# Reading a minibinder's interface, swap by swap

The starting design is a helical minibinder of 63 residues. Its first and third helices lie against the glutamine amidotransferase subunit of aminodeoxychorismate synthase from Desulfobotulus.

Target sequence: MKPLILIDNFDSFTFNLAQLFAMAGKKPRVLRSNTALSLISEMDPAGIIIGPGPDDPERSGVSMEVLEYFSDKIPILGICLGMQCIAEHFGGKTIPSPEPVHGKTSMITHEGRGILKNIPSPFRACRYHSLCVDIPAKSPLCICGRSEDGTPMALFHRDLPLFGLQFHPESFLTEHGHQMALHFLGVL

Starting binder: LEEEFQRYIKGIHDGDEDAIEELLQEAKDAVKDPKTSPEDKIMYAKFVLQILLTQLYLAALRQ

Predicted complex (target, then binder):
Amino acid sequence: MKPLILIDNFDSFTFNLAQLFAMAGKKPRVLRSNTALSLISEMDPAGIIIGPGPDDPERSGVSMEVLEYFSDKIPILGICLGMQCIAEHFGGKTIPSPEPVHGKTSMITHEGRGILKNIPSPFRACRYHSLCVDIPAKSPLCICGRSEDGTPMALFHRDLPLFGLQFHPESFLTEHGHQMALHFLGVL
Amino acid sequence: LEEEFQRYIKGIHDGDEDAIEELLQEAKDAVKDPKTSPEDKIMYAKFVLQILLTQLYLAALRQ
């Protein structure tokens, strides 16, 4: 079977994220972001999750190379830093969040698109980020969920099975994280 | 639980393993406490699991 790969950008919650997907039915192979792209490509993955991390897309190790190589080939989900990597790959920017959040929850209002299909709006989600995405109007990426202050919280690609969540679906404080994981696994 | 989670995040950020272990014990105690509501017991149990997986990750980094 083709593996699901989780790219660990050295985030303390990486095993929580791996466990979320394992409980949804497919245990990911965790690789740190200093892993060579050639090793990842040789594994012939069914999909890739780009995990959270403390920095920005420029300092995300192999994460941007994964997007360059795989984004038109297999499903990719970006979590927190991973969403920002997807945004930058498709012409967006990461900018300072107007209100940095460290372990607080927000209500997320959304359109039920992508992996948020059939999830109640609004729902509570845990946030841990100081950066957010700025997506130009011509980008193929669509923002489909926002926090109360208007910060982009979820996106998907118009044509490709690429999804991003700025919040942490693996947190016990986030509602419906299991269903989000099921939806991504359903795309593989 | 949000305040406990913020203490947990700070403990991780500061590398304060003793603070993380203290929070783990507090969450375990809350699960066992007969005064804790059934709904809160479930939330504290989830928090215990989240802390344990973080401790495992941090241990794996040291190897």

On helix 1, binder Phe5 nestles among target Gly103, Cys126, Phe172 and Leu173, while binder Tyr8, Ile9 and Ile12 gather around target Phe13. Helix 3 runs from target Phe172 past Asn16 to Phe15, and its Tyr57 hydrogen-bonds to target Asp8.

All structures and binding effects here are computed, not measured, and may be mistaken. Each trial swaps binder residues in the incumbent, the best design so far, and is compared with it.

## Trial 1: Leu1→Met, Glu2→Phe, Gln6→Met, Tyr57→Arg

Problem: Summarise the binding consequence of these swaps.

Solution: Greatly reduced predicted binding, with no reliable pose. Phenylalanine's side chain cannot hydrogen-bond to target Thr105 as Glu2 does, and arginine lacks the ring Tyr57 lays against target Thr14 and Phe15. Either loss could matter. The starting design remains the incumbent.

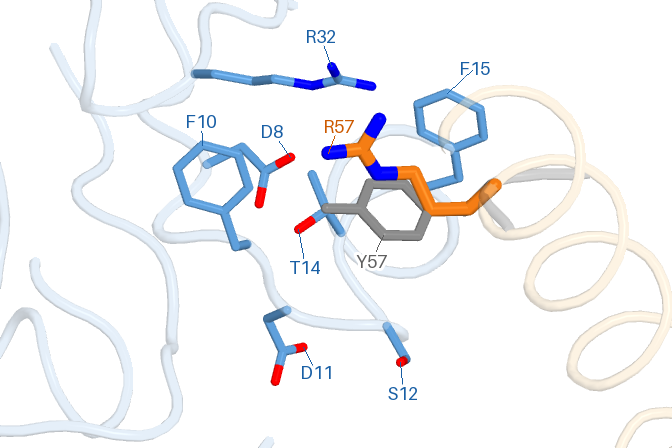
Tyr57→Arg laid onto the earlier pose near target Asp8 and Phe15, with the old side chain gray, the new orange and target residues blue. Dashes in these pictures mark polar contacts in a single prediction; the text follows the consensus of the predictions, so the two can differ.

## Trial 2: Leu56→Glu, Ala60→Glu

Problem: Would you expect this pair to loosen the binder's hold?

Solution: No, the predicted hold is about the same. Both helix 3 positions still touch target Phe15, perhaps because glutamate's methylene groups can meet the ring while its charge faces water. Neither swap is kept.

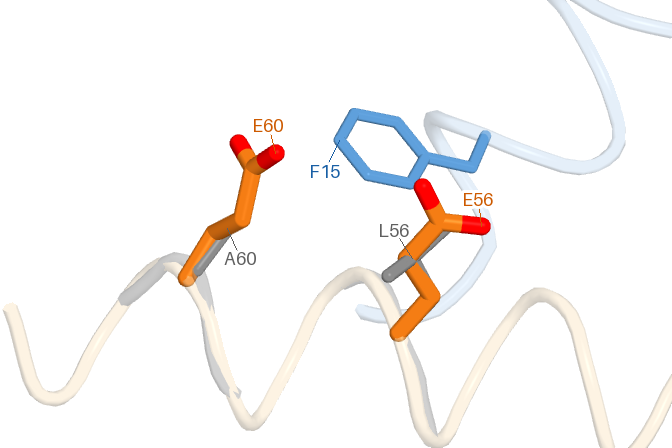
Leu56→Glu and Ala60→Glu beside target Phe15.

## Trial 3: Ile12→Ser, Leu56→Phe

Problem: Do these swaps impair binding?

Solution: Yes, predicted binding is severely impaired, and no dependable pose emerges. Small, polar serine probably cannot replace Ile12 against target Ser12 and Phe13, though the bulkier ring at binder position 56 could also crowd target Phe15. Both are dropped.

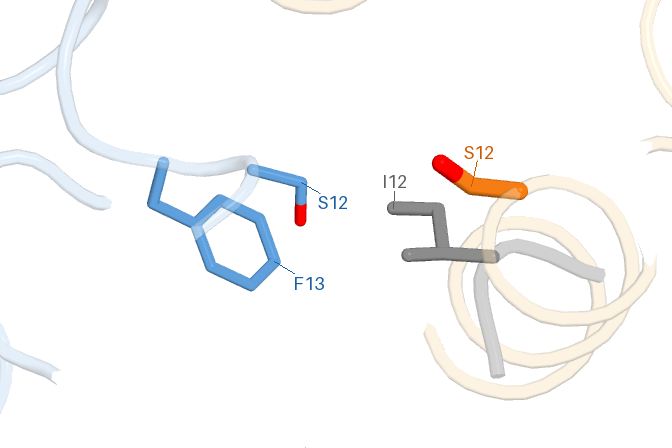
Ile12→Ser with target Ser12 and Phe13.

## Trial 4: Ile12→Val, Tyr57→Gln

Problem: With this pair, would the binder hold on more firmly?

Solution: No, far less firmly in the model. The shorter Val12 keeps target Phe13 but loses Ser12. Gln57 preserves hydrogen bonds to target Asp8 and the Asp11 backbone, yet no longer nestles against those residues. This suggests that close fit matters beyond hydrogen bonding. The incumbent stands.

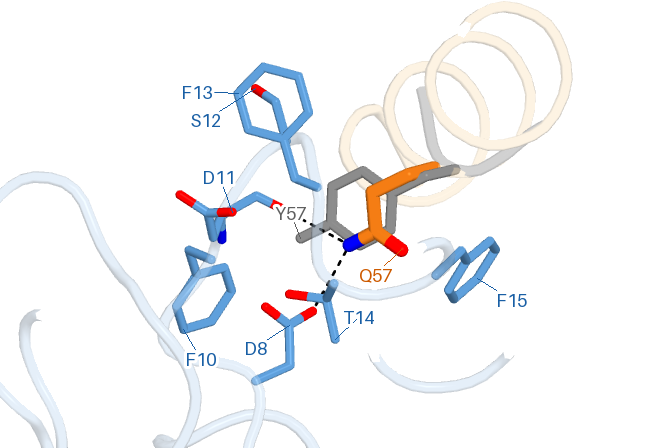
Tyr57→Gln among target Asp8, Asp11, Thr14 and Phe15.

## Trial 5: Glu3→Lys, Gly11→His, Leu49→Met, Leu53→Ala

Problem: Do these swaps leave binding unchanged?

Solution: No, predicted binding goes down. Binder positions 3 and 11 make no lasting target contact, and Met49 only grazes the surface. Leu53 spans target Phe15, Asn16 and Gln19, whereas alanine falls short of Gln19, a plausible cause. Nothing carries forward.

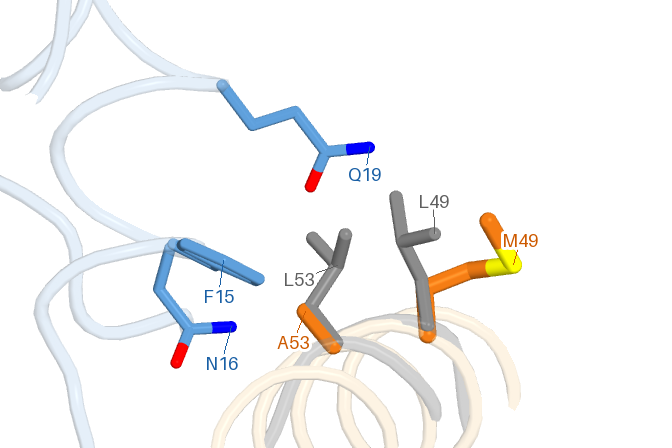
Leu53→Ala and Leu49→Met facing target Phe15, Asn16 and Gln19.

## Trial 6: Glu2→Gln, Tyr8→Phe

Problem: Is this variant a weaker or stronger partner?

Solution: Stronger, the prediction suggests. Gln2 trades contact with target Lys104 and the Thr105 backbone for a bond to the Thr105 side chain. Phe8 sheds a hydroxyl and still meets target Phe13, while binder Gln6 gains hydrogen bonds to the backbone of target His102 and Gly103. Neither swap can claim sole credit, and together they make the new incumbent.

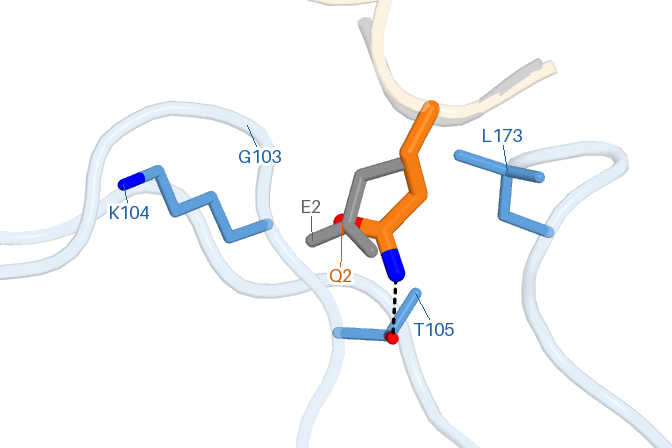
Glu2→Gln near target Lys104 and Thr105.

## Trial 7: Phe5→Ile, Leu56→Val, Tyr57→Glu, Leu58→Gln

Problem: What do these swaps mean for binding?

Solution: Sharply reduced predicted binding, without a credible pose. Isoleucine may underfill the space Phe5 occupies, and Glu57 would bring a negative charge near target Asp8 and Asp11. The set is discarded.

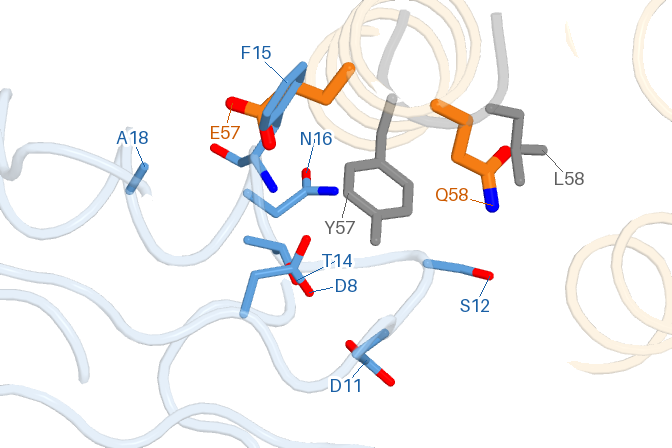
Tyr57→Glu and Leu58→Gln laid onto the earlier pose near target Asp8, Asp11 and Ser12.

## Trial 8: Gly11→Tyr, Thr54→Val

Problem: Should this pair loosen the hold?

Solution: No, the modelled hold is essentially unchanged. Tyr11 finds no steady partner. Val54, threonine's nonpolar lookalike, gives up a hydrogen bond to target Asn16 but rests against target Ser12 and Phe13. Binder Gln50 gains a backbone bond to that asparagine, while binder Gln6 loses its bonds. These changes may cancel, and the incumbent stays.

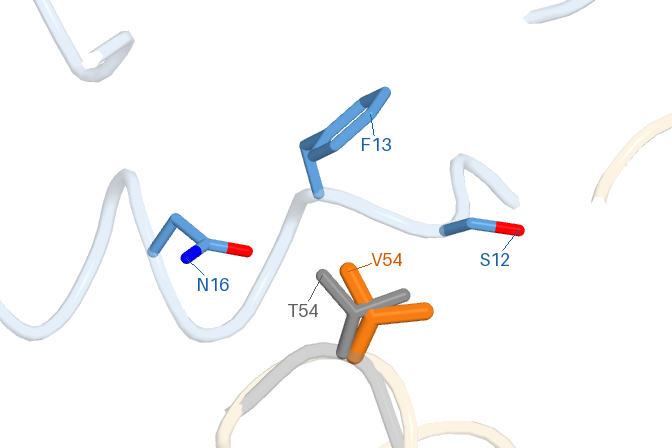
Thr54→Val beside target Ser12, Phe13 and Asn16.

## Trial 9: Gln2→Glu, Ile9→Leu

Problem: Is binding impaired by these swaps?

Solution: No, predicted binding is left intact. Glu2 regains target Lys104, whose charge suits it, and bonds to both backbone and side chain of target Thr105. Leu9 keeps target Phe13 but loses Tyr128. Binder Phe5 picks up target Phe13, while binder Gln6 loses its bonds. The pair is not adopted.

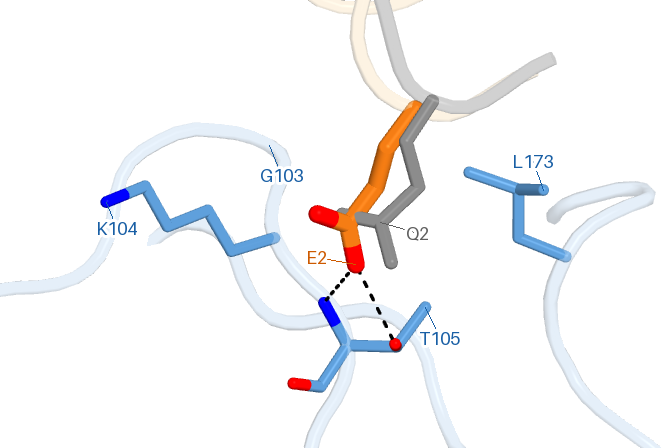
Gln2→Glu with target Lys104 and Thr105.

## Trial 10: His13→Phe, Lys46→Ile, Phe47→Asn, Leu53→Met

Problem: Would these swaps give a firmer grip?

Solution: No, the predicted grip is much weaker and the pose uncertain. Binder Lys46 and Phe47 both lean on target Phe172, and a small polar asparagine probably covers that ring poorly. Replacing Leu53 may contribute too. All are dropped.

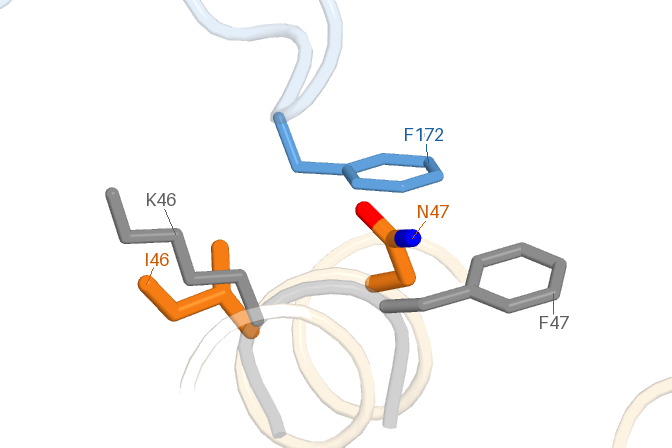
Phe47→Asn and Lys46→Ile laid onto the earlier pose by target Phe172.

## Trial 11: Leu1→Lys, Phe5→Leu, Tyr57→Leu, Leu58→Ala

Problem: Does binding stay the same with this set?

Solution: No, predicted binding falls steeply, leaving no trustworthy pose. Leucine is hydrophobic, but matches neither the broad ring of Phe5 nor the hydroxyl that Tyr57 offers target Asp8. Greasiness alone may not suffice. The incumbent remains.

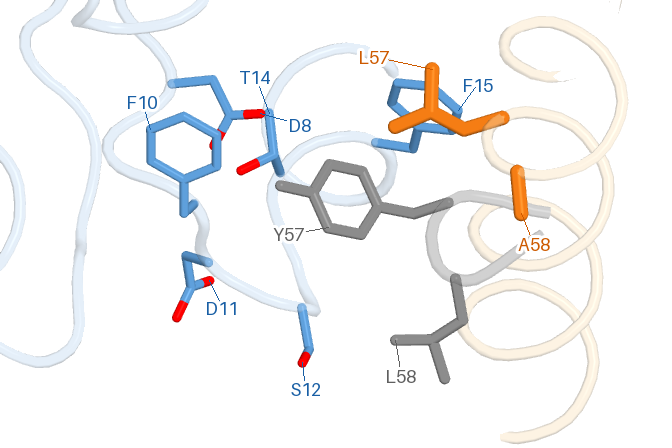
Tyr57→Leu and Leu58→Ala laid onto the earlier pose near target Asp8, Ser12 and Phe15.

## Trial 12: Met43→Val, Gln50→Trp, Leu53→Thr, Thr54→His

Problem: Do these swaps make a weaker or stronger partner?

Solution: Much weaker, by prediction, with no convincing pose. In the incumbent, Gln50 bonds to the backbone of target Phe172 and Thr54 to target Asn16. Bulky rings may not fit there, while the shorter residues at 43 and 53 could leave gaps. None is kept.

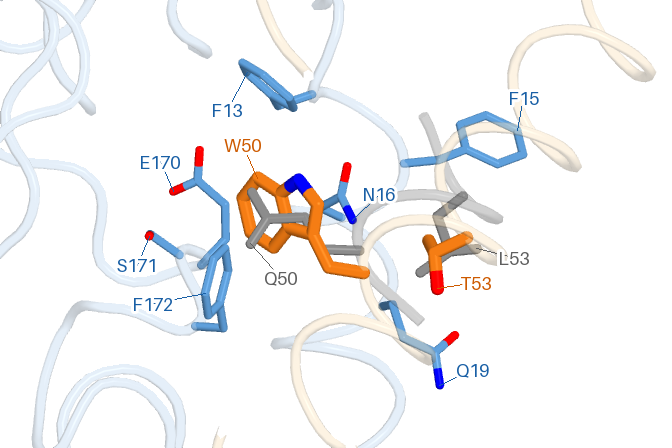
Gln50→Trp and Leu53→Thr near target Asn16, Gln19 and Phe172.

## Trial 13: Phe5→Thr, Leu53→Tyr, Tyr57→Lys, Leu61→Trp

Problem: Sum up this variant's effect on binding.

Solution: A large predicted reduction, and the model cannot place the binder reliably. Lysine might seem suited to target Asp8, but the rings at binder positions 5 and 57 are both gone, and new rings at 53 and 61 evidently fail to compensate. The set is rejected.

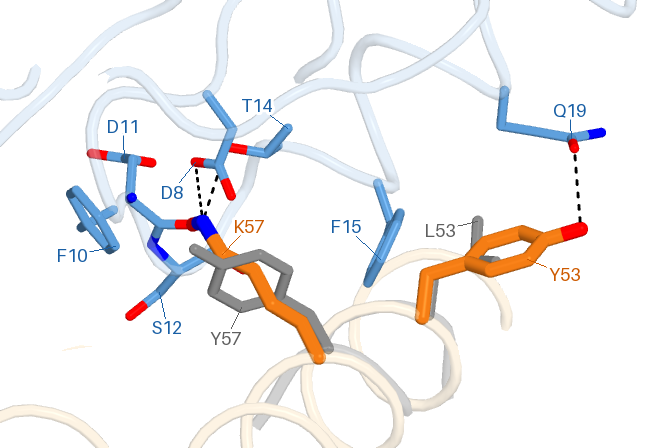
Tyr57→Lys and Leu53→Tyr near target Asp8, Phe15 and Gln19.

## Trial 14: Gln2→Glu, Leu61→Glu

Problem: Would you expect a looser hold from this pair?

Solution: No, the computed hold barely differs. Glu2 again engages target Lys104 and Thr105 as binder Gln6 loses its bonds. Glu61, like leucine, only brushes target Phe10 and Arg32, so the opposite charges seem to add little. The incumbent is retained.

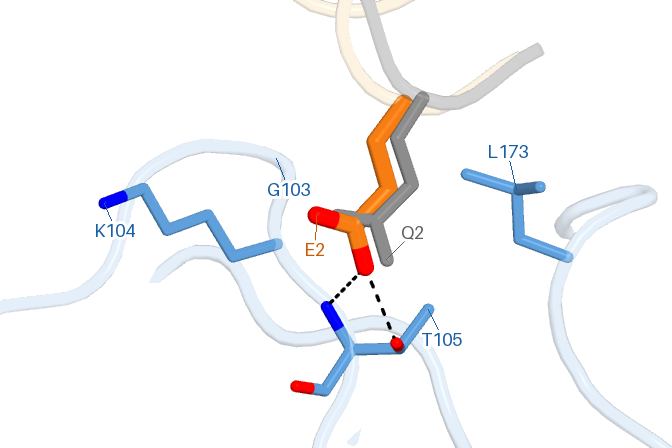
Gln2→Glu next to target Lys104 and Thr105.

## Trial 15: Leu1→Phe, Gln2→Glu, His13→Lys, Ala60→Glu

Problem: Does this combination impair binding?

Solution: No, it improves predicted binding. Phe1 replaces leucine against target Phe172, pairing two aromatic rings. Glu2 engages target Lys104 and Thr105, this time with binder Gln6 keeping its bonds. Glu60 reaches target Phe15, binder Phe5 adds target Phe13, and Lys13 makes no steady contact. The gain cannot be assigned to one swap, and all four enter the incumbent.

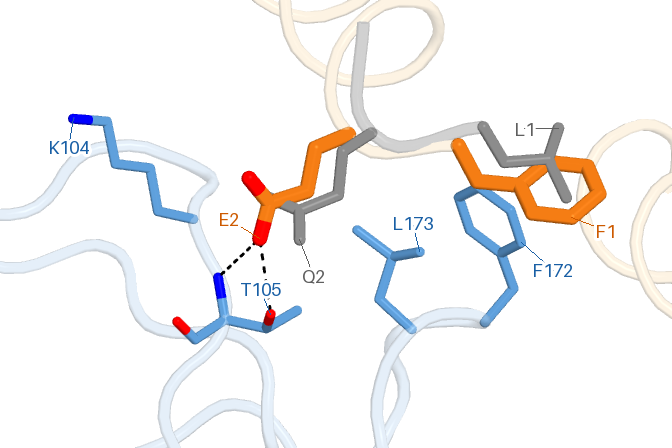
Gln2→Glu and Leu1→Phe with target Lys104, Thr105 and Phe172.

## Trial 16: Glu2→Met, Gln6→Tyr, Leu53→Phe, Leu61→Phe

Problem: Would the binder cling more firmly with these swaps?

Solution: No, less firmly in the prediction. Met2 keeps target Lys104 but loses the Thr105 bonds, and Tyr6 loses those to target His102 and Gly103. Phe53 retains leucine's partners, and Phe61 settles against target Phe15 and Arg32. The added packing apparently fails to repay the lost hydrogen bonds. The incumbent stays.

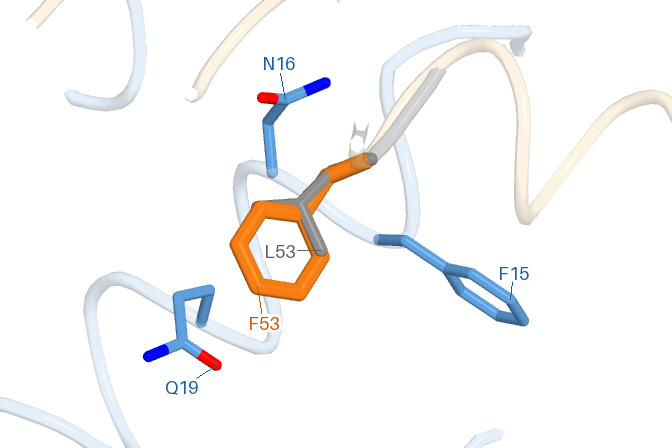
Leu53→Phe against target Phe15, Asn16 and Gln19.

## Trial 17: Phe5→Tyr, Lys46→Ser, Leu49→Tyr, Leu61→Ile

Problem: Do these swaps leave binding as it was?

Solution: No, predicted binding drops sharply and no clear pose remains. Binder positions 46, 49 and 61 only skim the target in the incumbent, so suspicion falls on Tyr5. Its hydroxyl may be unwelcome among target Phe13, Cys126 and Leu173, though it is not tested alone. All are dropped.

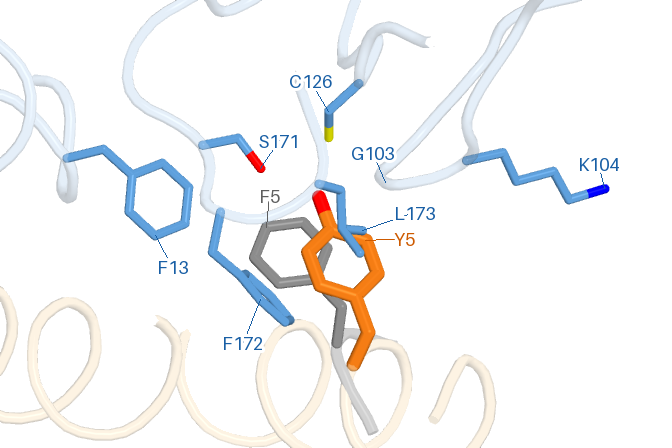
Phe5→Tyr laid onto the earlier pose among target Phe13, Cys126, Phe172 and Leu173.

## Trial 18: Glu2→Gln, Phe5→Ser, Thr54→Asn, Tyr57→His

Problem: Is the resulting partner weaker or stronger?

Solution: Far weaker, it appears from the model. Ser5 bonds to the backbone of target Gly103 but abandons Phe5's hydrophobic neighbours. Asn54 trades target Asn16 for the Ser12 backbone, His57 loses target Asp8, and Gln2 and Gln6 also shed hydrogen bonds. The new polar contacts seem poor compensation, and the incumbent stands.

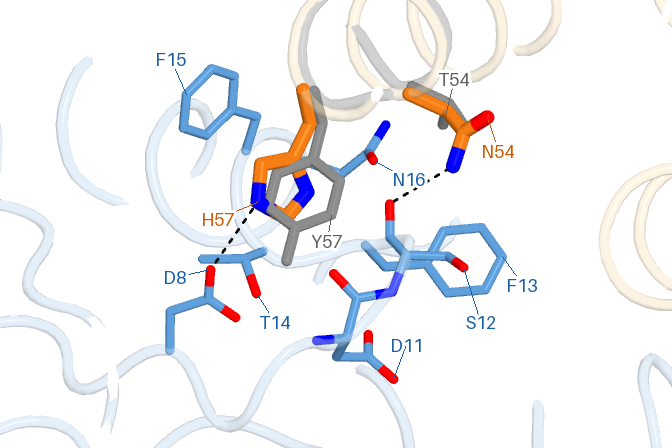
Tyr57→His and Thr54→Asn near target Asp8, Ser12, Phe15 and Asn16.

## What this target wants

The best design comes from trial 15 and is predicted to bind far better than the start, with a confidently modelled interface. Its net changes are Leu1→Phe, Tyr8→Phe, His13→Lys and Ala60→Glu.

Final binder: FEEEFQRFIKGIKDGDEDAIEELLQEAKDAVKDPKTSPEDKIMYAKFVLQILLTQLYLAELRQ

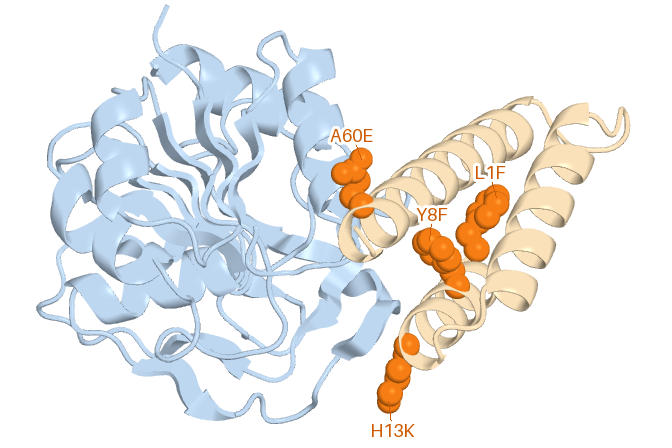
The final complex, with the target pale blue, the binder pale orange and side chains that differ from the start as orange spheres.

The predictions favor two aromatic anchors on the binder: Phe5 in the hydrophobic hollow by target Cys126 and Leu173, and Tyr57, whose ring meets target Phe15 while its hydroxyl reaches Asp8. Every variant replacing either fares much worse, though always alongside other swaps.

Around these, they favor hydrophobic cover, with binder Phe1, Met43 and Phe47 on target Phe172, binder Phe8, Ile9 and Ile12 on target Phe13, and binder Leu53 across target Phe15, Asn16 and Gln19. Hydrogen-bonding side chains suit binder positions 2, 6 and 50, which reach target Thr105 and exposed backbone. Binder position 54 tolerates threonine or valine, and 56, 60 and 61 accept glutamate.

The predictions argue against replacing the anchors, shrinking Ile12 or Leu53, making Phe47 polar, crowding positions 50 and 54 with rings, or giving up the hydrogen-bonding groups at both 2 and 6.